Student: The target is a DUF952 domain-containing protein from Myxococcales.

Target sequence: MIYKICSVEDWLACQRDGRLPWSADDRRDAFIHLSAPHQLRGTVAKHFLGRDELMLLEVDPERLPQGALRWEVSRGGDRFPHLHADLPREAVVRAQAAPLGPDGVPRLPFGPPESPGELV

Starting binder: QSEEDYQAFREEFSKIKNVEDKKKAIKEYVEKRGSYTAFAEALSAVRELYPDHSQELTAFIVDLANKQ

A model of the two together, with the target as the first chain:
């Protein structure tokens, strides 16, 4: 599974219209930004600190338009899943609010079982 | 017509002090409207009227929308 963080407003629009609105970053870069399981906490820390009214979406890559999902190198040398098409509602298999914790970090309501300390 | 329903909801919603009663009012509104637009309207009302409780009420709206 791969993950999208978006606004609650965009998730409600996705349910209304059948596809997720593109964020400003998605439009600027011309693809939808997604995260692999091991990348999700880094995405929160780098881009979403202090932001409320967020959703975590779990996305089934098998339900995405064929050939549209590409794993591309970004800064830092890791490969990130980039979706070069609209994200259909049917590809979202779980969606929950990610409220801010008291430390200003969005709390992931679910996610990969891996934690930073499990590498040994 | 939908605007009239929203304004009536917003008027009554603005008077509610108890968070559980706020949730009940949101649920009754979205069920009466039967439209995904009502969830976005409820979110807008929460942002405007109850910023101190907005995370809890937002999570509630999301849960209701997901059950549709």
């Amino acid at each position: 599974m791969i993950y999208k963080i978006c606004s609650v407003e965009d998730w409600l629009a996705c349910q209304r219209d059948g596809r997720l609105p593109w964020s400003a970053d998605d439009r600027r870069d011309a693809f939808i930004h997604l995260s692999a399981p091991h990348q999700l906490r880094g995405t929160v820390a780098k881009h979403f600190l202090g932001r409320d009214e967020l959703m975590l979406l779990e996305v089934d890559p098998e339900r995405l338009p064929q050939g549209a999902l590409r794993w591309e190198v970004s800064r830092g040398g890791d490969r990130f899943p980039h979706l070069h098409a609209d994200l259909p509602r049917e590809a979202v298999v779980r969606a929950q609010a990610a409220p801010l914790g008291p430390d200003g970090v969005p709390r992931l309501p679910f996610g990969p079982p891996e934690s930073p300390g499990e590498l040994v | 017509q939908s605007e009239e329903d929203y304004q009536a909801f917003r008027e009554e919603f603005s008077k509610i002090k108890n968070v559980e009663d706020k949730k009940k009012a949101i649920k009754e509104y979205v069920e009466k409207r039967g439209s995904y637009t009502a969830f976005a309207e409820a979110l807008s009302a929460v942002r405007e009227l109850y910023p101190d409780h907005s995370q809890e009420l937002t999570a509630f709206i999301v849960d209701l929308a997901n059950k549709q």

Tutor: All structures and changes in binding here are computed predictions, with no measurement to confirm them.

Student: What does A65S do to the starting binder?

Tutor: It is predicted to bind much more tightly. Ala65, in the binder's helix 4, only grazes the target's Leu12 and Gln15. Serine adds a hydroxyl with little extra bulk and hydrogen-bonds to Gln15, which probably explains the gain. This design becomes the reference, the best so far, on which the next step builds.

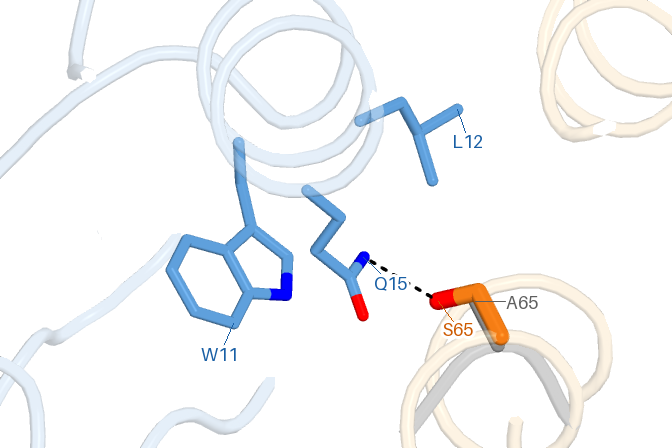
A65S beside target Trp11, Leu12 and Gln15, with the old side chain gray, the new one orange and target residues blue. Only one of the repeated predictions is pictured each time, with dashes for its possible hydrogen bonds; the text follows the consensus of the predictions, so the two can differ.

Student: How does Y36H/R47Q/N66Q compare?

Tutor: It greatly underperforms in silico, and the binder sits differently. In helix 3, Tyr36 lies against target Gln15 and Arg16, whereas His36 meets Leu12. Binder Arg47 forms a salt bridge with target Glu53, while the neutral Gln47 hydrogen-bonds to Gln15 and Arg89. In helix 4, Asn66 hydrogen-bonds to target Trp11 and the Ala95 backbone, but Gln66 merely brushes Arg16. Losing these anchors together may let the binder move.

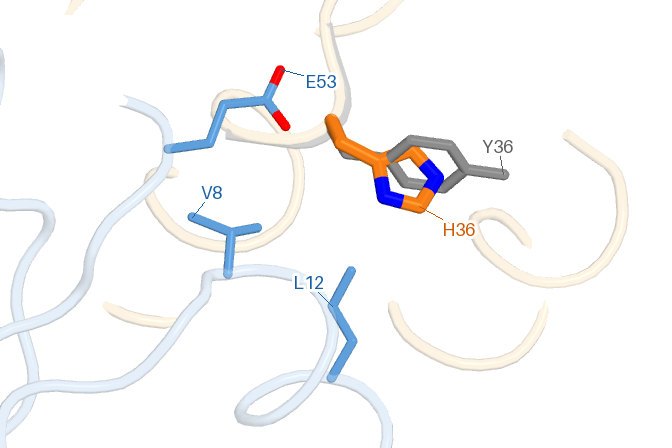
Y36H near target Val8, Leu12 and Glu53, with the old binder laid onto the new pose.

Student: What about T37A/L43T/R47H/A59T?

Tutor: Binding is predicted to weaken sharply. In the reference, binder Leu43 rests against target Val8, Glu9 and Leu12, and Arg47 pairs with Glu53. The binder's Thr37 and Ala59 only skim target Arg16 and Ala97, respectively. A smaller threonine at 43 and a mostly uncharged histidine at 47 could give up both packing and charge pairing, but the variant cannot be placed reliably, so its contacts are unknown.

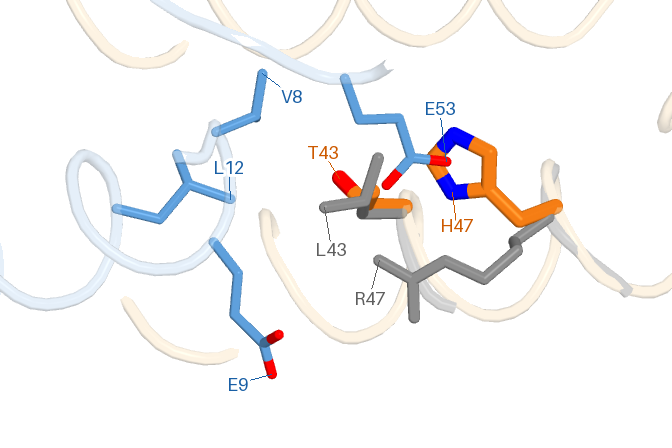
L43T and R47H laid onto the earlier pose, with target Val8, Glu9, Leu12 and Glu53.

Student: And N66L alone?

Tutor: This mutation is expected to hurt considerably. Leucine lies against target Trp11 and Ala95, the same partners as asparagine, but its hydrocarbon side chain cannot make the amide's hydrogen bonds. In this particular binder, the packing apparently fails to make up for them.

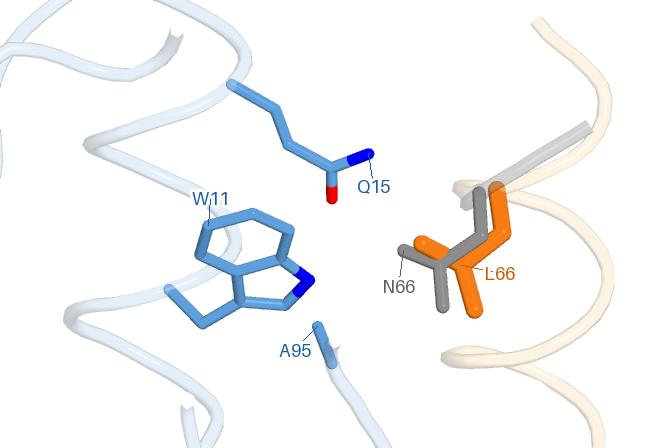
N66L with target Trp11, Gln15 and Ala95.

Student: What happens with Y36V/Q55E/T58W?

Tutor: It underperforms heavily in silico, with no dependable binding arrangement. Valine lacks the reach of the Tyr36 ring toward target Gln15 and Arg16. Binder Gln55 sits against target Pro99 and Leu100 and hydrogen-bonds to the Leu100 backbone, a setting that may not suit a charged glutamate. Tryptophan might also crowd the spot where binder Thr58 meets target Val8. Any of these could contribute.

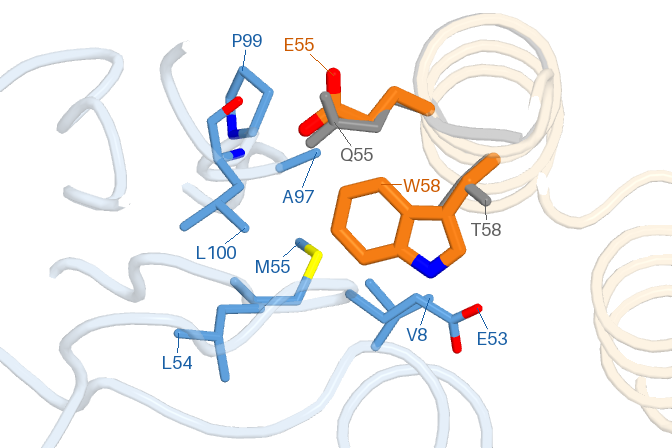
T58W and Q55E laid onto the earlier pose, near target Val8, Glu53, Pro99 and Leu100.

Student: How does L43N/Q55W/V62M fare?

Tutor: It is predicted to bind far more weakly. Binder Val62, in helix 4, nestles against target Val8 and Met55, and Leu43 covers Val8 from helix 3. Asparagine brings a polar amide to this greasy patch, methionine needs more length than valine, and tryptophan replaces the amide of binder Gln55. A poorer fit is plausible, though the variant's position is too uncertain to show it.

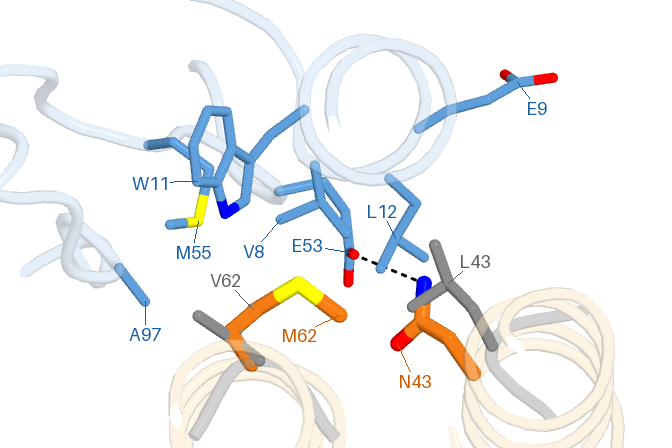
V62M and L43N among target Val8, Glu9, Leu12 and Met55.

Student: What is the prediction for Y36L/L43F/T58K/V62I?

Tutor: Much weaker binding is expected, and no trustworthy complex emerges. The mutations at binder positions 36, 43 and 62 keep hydrophobic character but alter shape, while T58K puts a long, charged side chain where threonine touches target Val8. Either shape or charge could be responsible.

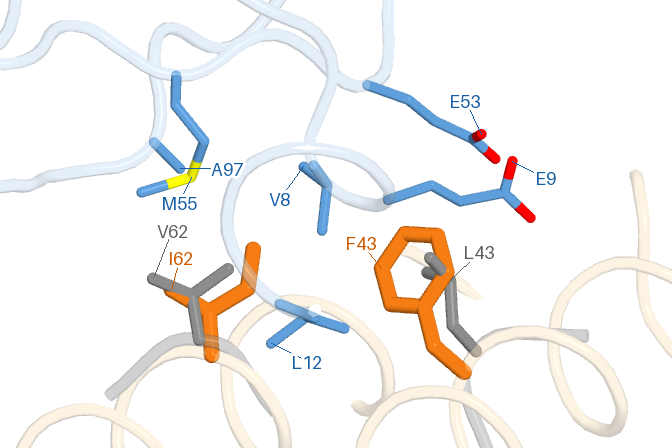
L43F and V62I with target Val8, Leu12, Glu53 and Met55.

Student: What does Y36T do by itself?

Tutor: It is predicted to weaken binding greatly, leaving the binder without a well-defined placement. Threonine keeps a hydroxyl but is short and has no ring. That suggests the reach and broad surface of Tyr36 matter for lying along the long side chains of target Gln15 and Arg16.

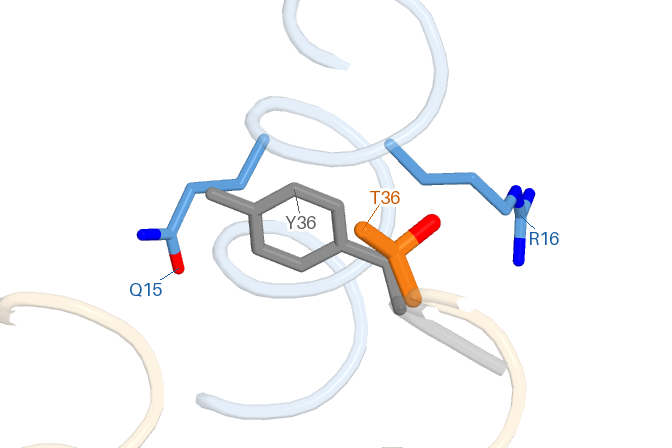
Y36T beside target Gln15 and Arg16.

Student: And A40P?

Tutor: This step underperforms by a wide margin in silico. Binder Ala40 makes only glancing contact with target Leu12, and the proline variant has no reliable placement, so the contacts do not explain the result. Proline restricts the backbone, which might disturb how helix 3 sits in this sequence context.

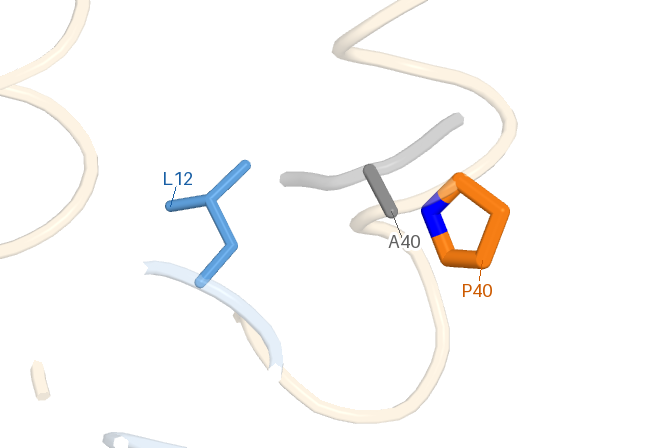
A40P laid onto the earlier pose, beside target Leu12.

Student: What comes of L43R/A59V/N66F?

Tutor: The combination is expected to hurt a great deal. Binder Arg43 keeps target Val8 and gains a salt bridge to Glu53, but gives up leucine's contact with Glu9 and Leu12. Val59 settles against target Ala97, and Phe66 trades hydrogen bonds for packing against target Trp11, Val93, Arg94 and Ala95. Elsewhere, binder Ser65 loses its bond to Gln15, and Gln55 its packing against Leu100. Those losses seem to outweigh the new contacts.

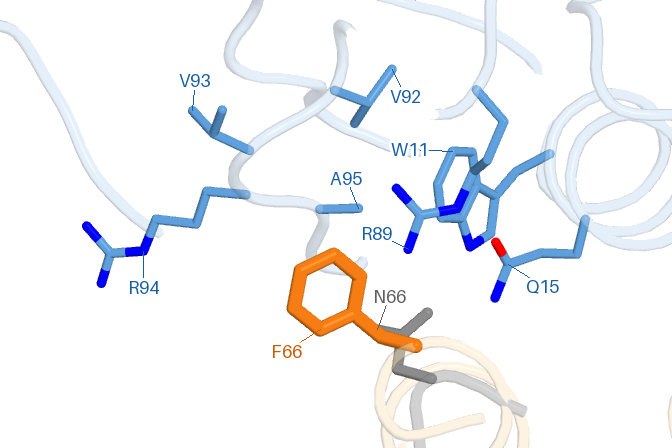
N66F with target Trp11, Gln15, Val93, Arg94 and Ala95.

Student: How about A40Y/L43Y/A59L?

Tutor: It outperforms the reference in silico and takes its place. Where alanine hardly reaches the target, Tyr40 spreads over Glu9, Leu12, Ala13 and Arg16 and hydrogen-bonds to Glu9. Binder Tyr43 retains leucine's partners and adds packing and a hydrogen bond with target Glu53. A ring tipped with a hydroxyl plausibly suits this hydrophobic patch with acidic edges. Leu59, like alanine, only skims target Ala97.

Binder Thr37 also gains contact with Arg16, and Thr58 bonds to Glu53, while Phe39 and Gln55 loosen their hold on the target. No single mutation can take the credit, and all three carry forward with Ser65.

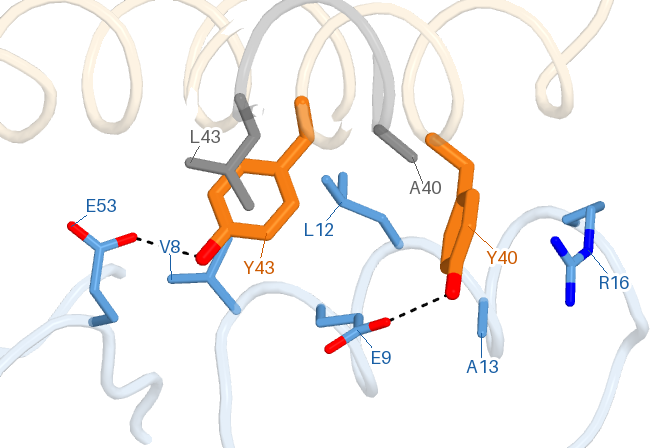
L43Y and A40Y with target Val8, Glu9, Leu12, Ala13, Arg16 and Glu53.

Student: From there, what does Y36F/Y40F/Y43R do?

Tutor: It is predicted to bind much more weakly, in a shifted position. Phe36 keeps target Gln15 and Arg16 and adds Leu12, but Phe40, lacking the hydroxyl, loses target Glu9. Arg43 forms a salt bridge with target Glu53 without the ring's packing. Binder Thr37, Thr58 and Ile61 lose interactions too. As with the earlier Arg43 variant, charge pairing may be a poor substitute for covering the hydrophobic patch.

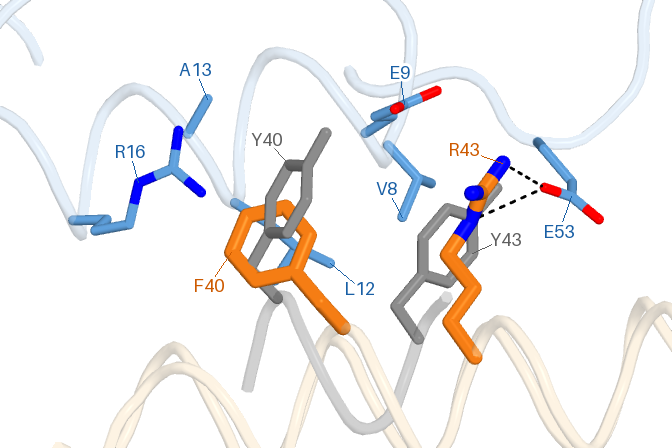
Y40F and Y43R near target Glu9, Leu12, Arg16 and Glu53.

Student: And Y40V/Y43L/Q55Y/V62W?

Tutor: A large loss of binding is predicted, with no reliable bound structure. The binder gives up the tyrosines that bond to target Glu9 and Glu53, and tryptophan may be too large for the place Val62 fills against target Val8 and Met55. Binder Gln55 hardly touches the target in this reference, so its mutation is harder to interpret.

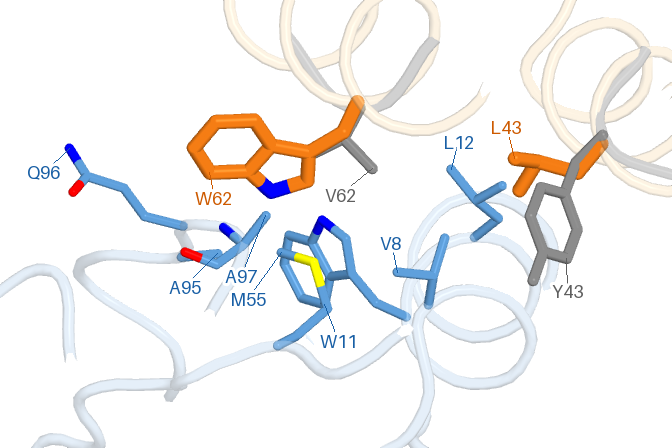
V62W and Y43L laid onto the earlier pose, with target Val8, Trp11, Leu12 and Met55.

Student: What about F39W/Y43F/S54A/L59A?

Tutor: It strongly underperforms in silico. Trp39 makes fuller contact with target Leu12, but Phe43 keeps only Val8 and cannot hydrogen-bond to Glu53. Binder position 54 loses a faint contact with Glu53, and 59 still just brushes Ala97. Binder Tyr40 switches its bonding from Glu9 to Arg16 and the Ala13 backbone, Arg47 pairs with target Asp52, and Thr37 and Thr58 lose interactions. The Tyr43 hydroxyl may help align the interface, though this step does not isolate it.

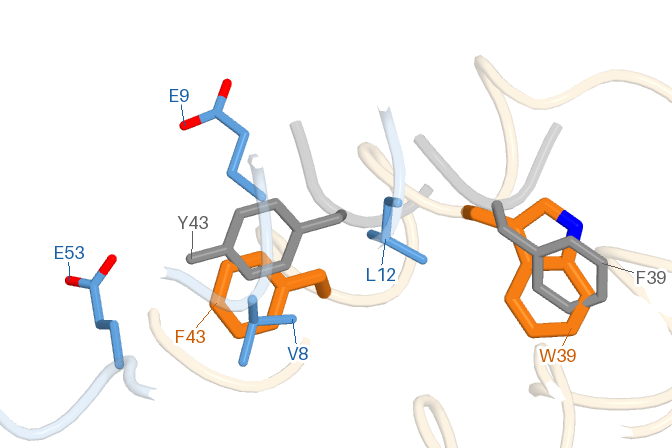
Y43F and F39W with target Val8, Glu9, Leu12 and Glu53.

Student: How does Y40P/Y50K/N66L/K67S turn out?

Tutor: It is predicted to strengthen binding and becomes the reference. Pro40 rests on target Leu12 and Arg16, giving up tyrosine's bond to Glu9, which now forms a salt bridge with binder Arg47. Leu66 replaces hydrogen bonds with packing against target Trp11 and Ala95, and binder Tyr36 gains packing and a hydrogen bond with target Arg89. Meanwhile, binder Thr58 loses Glu53 and Ile61 loses Leu12. Binder positions 50, in a loop, and 67 have no lasting target contact before or after.

Proline at 40 and leucine at 66 each underperform alone in the earlier reference, so their effects apparently depend on the surrounding sequence. The contacts do not reveal which difference is responsible.

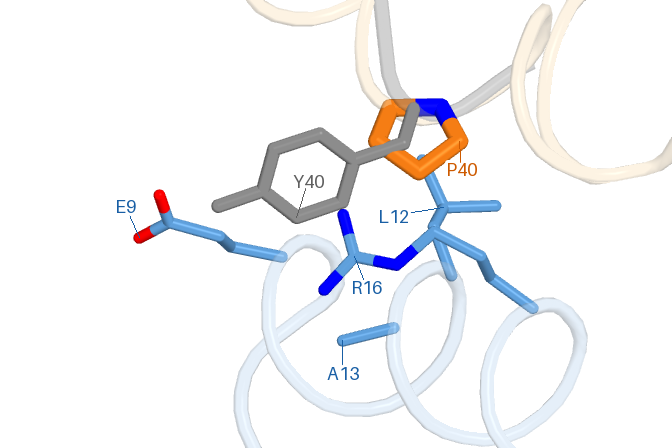
Y40P beside target Glu9, Leu12, Ala13 and Arg16.

Student: What follows from Y36G/T58M/S65H/L66T?

Tutor: It is expected to hurt severely, and the variant's placement is uncertain. Glycine removes the ring that meets target Gln15 and Arg89, and histidine replaces the small serine bonded to Gln15. Threonine offers target Trp11 less hydrophobic surface than leucine, while methionine lengthens the side chain facing target Val8. Several contacts probably suffer together.

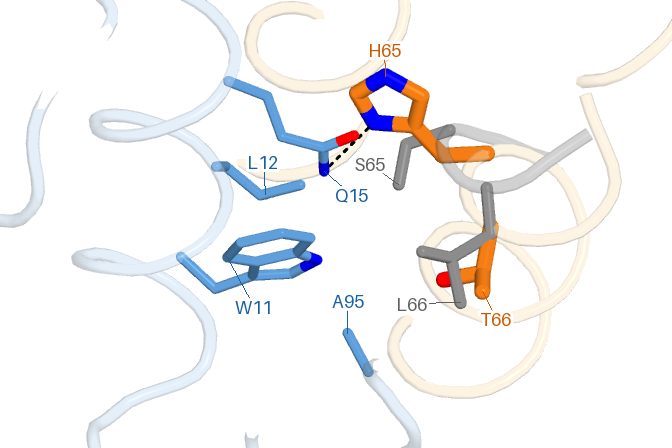
L66T and S65H with target Trp11, Leu12, Gln15 and Ala95.

Student: And Y43H?

Tutor: Predicted binding is about unchanged, so the reference keeps Tyr43. Histidine still covers target Val8, Glu9 and Leu12 and hydrogen-bonds to Glu53. It lacks tyrosine's packing against Glu53, but binder Thr58 regains contact and a hydrogen bond there. Either ring with a hydrogen-bond donor appears to serve.

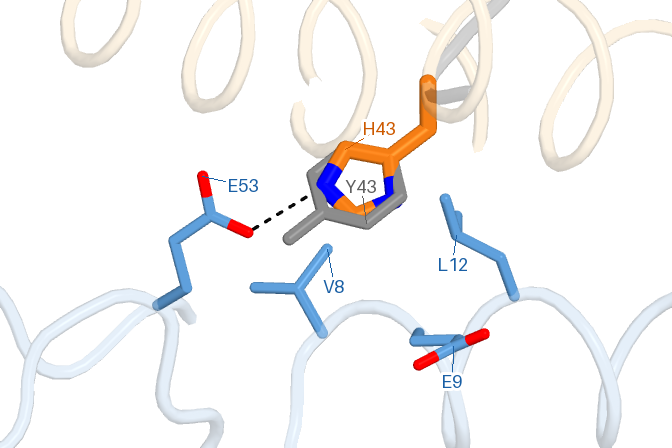
Y43H with target Val8, Glu9, Leu12 and Glu53.

Student: Which design is best overall?

Tutor: The one carrying A40P/L43Y/Y50K/A59L/A65S/N66L/K67S. It is predicted to bind far more tightly than the starting binder, and its interface is modelled with confidence.

Final binder: QSEEDYQAFREEFSKIKNVEDKKKAIKEYVEKRGSYTAFPEAYSAVRELKPDHSQELTLFIVDLSLSQ

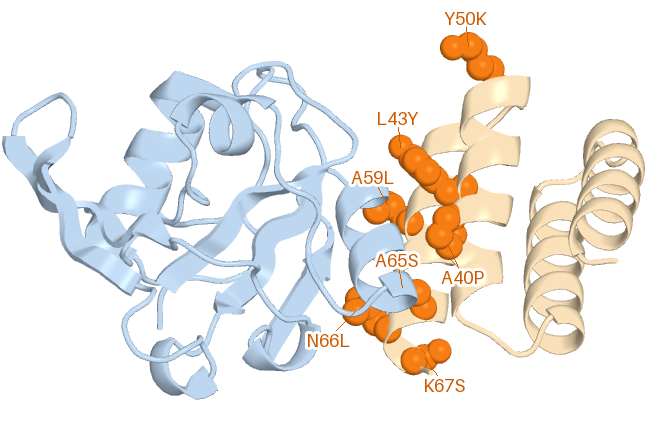
The final complex, with the target pale blue, the binder pale orange and side chains that differ from the start as orange spheres.

Student: What does this target want from a binder?

Tutor: The predictions favor covering its Val8, Trp11, Leu12 and Met55 while pairing with the polar residues around them. On the binder's helix 3, that means tyrosine at 36 for target Gln15 and Arg89, tyrosine or histidine at 43 to span the hydrophobic patch and bond to Glu53, and arginine at 47 for a nearby acidic residue. On helix 4, they favor compact Thr58 and Val62 against target Val8, and a small hydrogen-bonding serine at 65 for Gln15, the only mutation shown to help by itself.

Binder Pro40 and Leu66 supply packing in the final combination, but neither is favored alone in the earlier background. The predictions also discourage shrinking Tyr36. Less certainly, since these mutations only come in groups, they discourage arginine or small polar residues at 43, removing the charge at 47, and adding bulk at 58 or 62.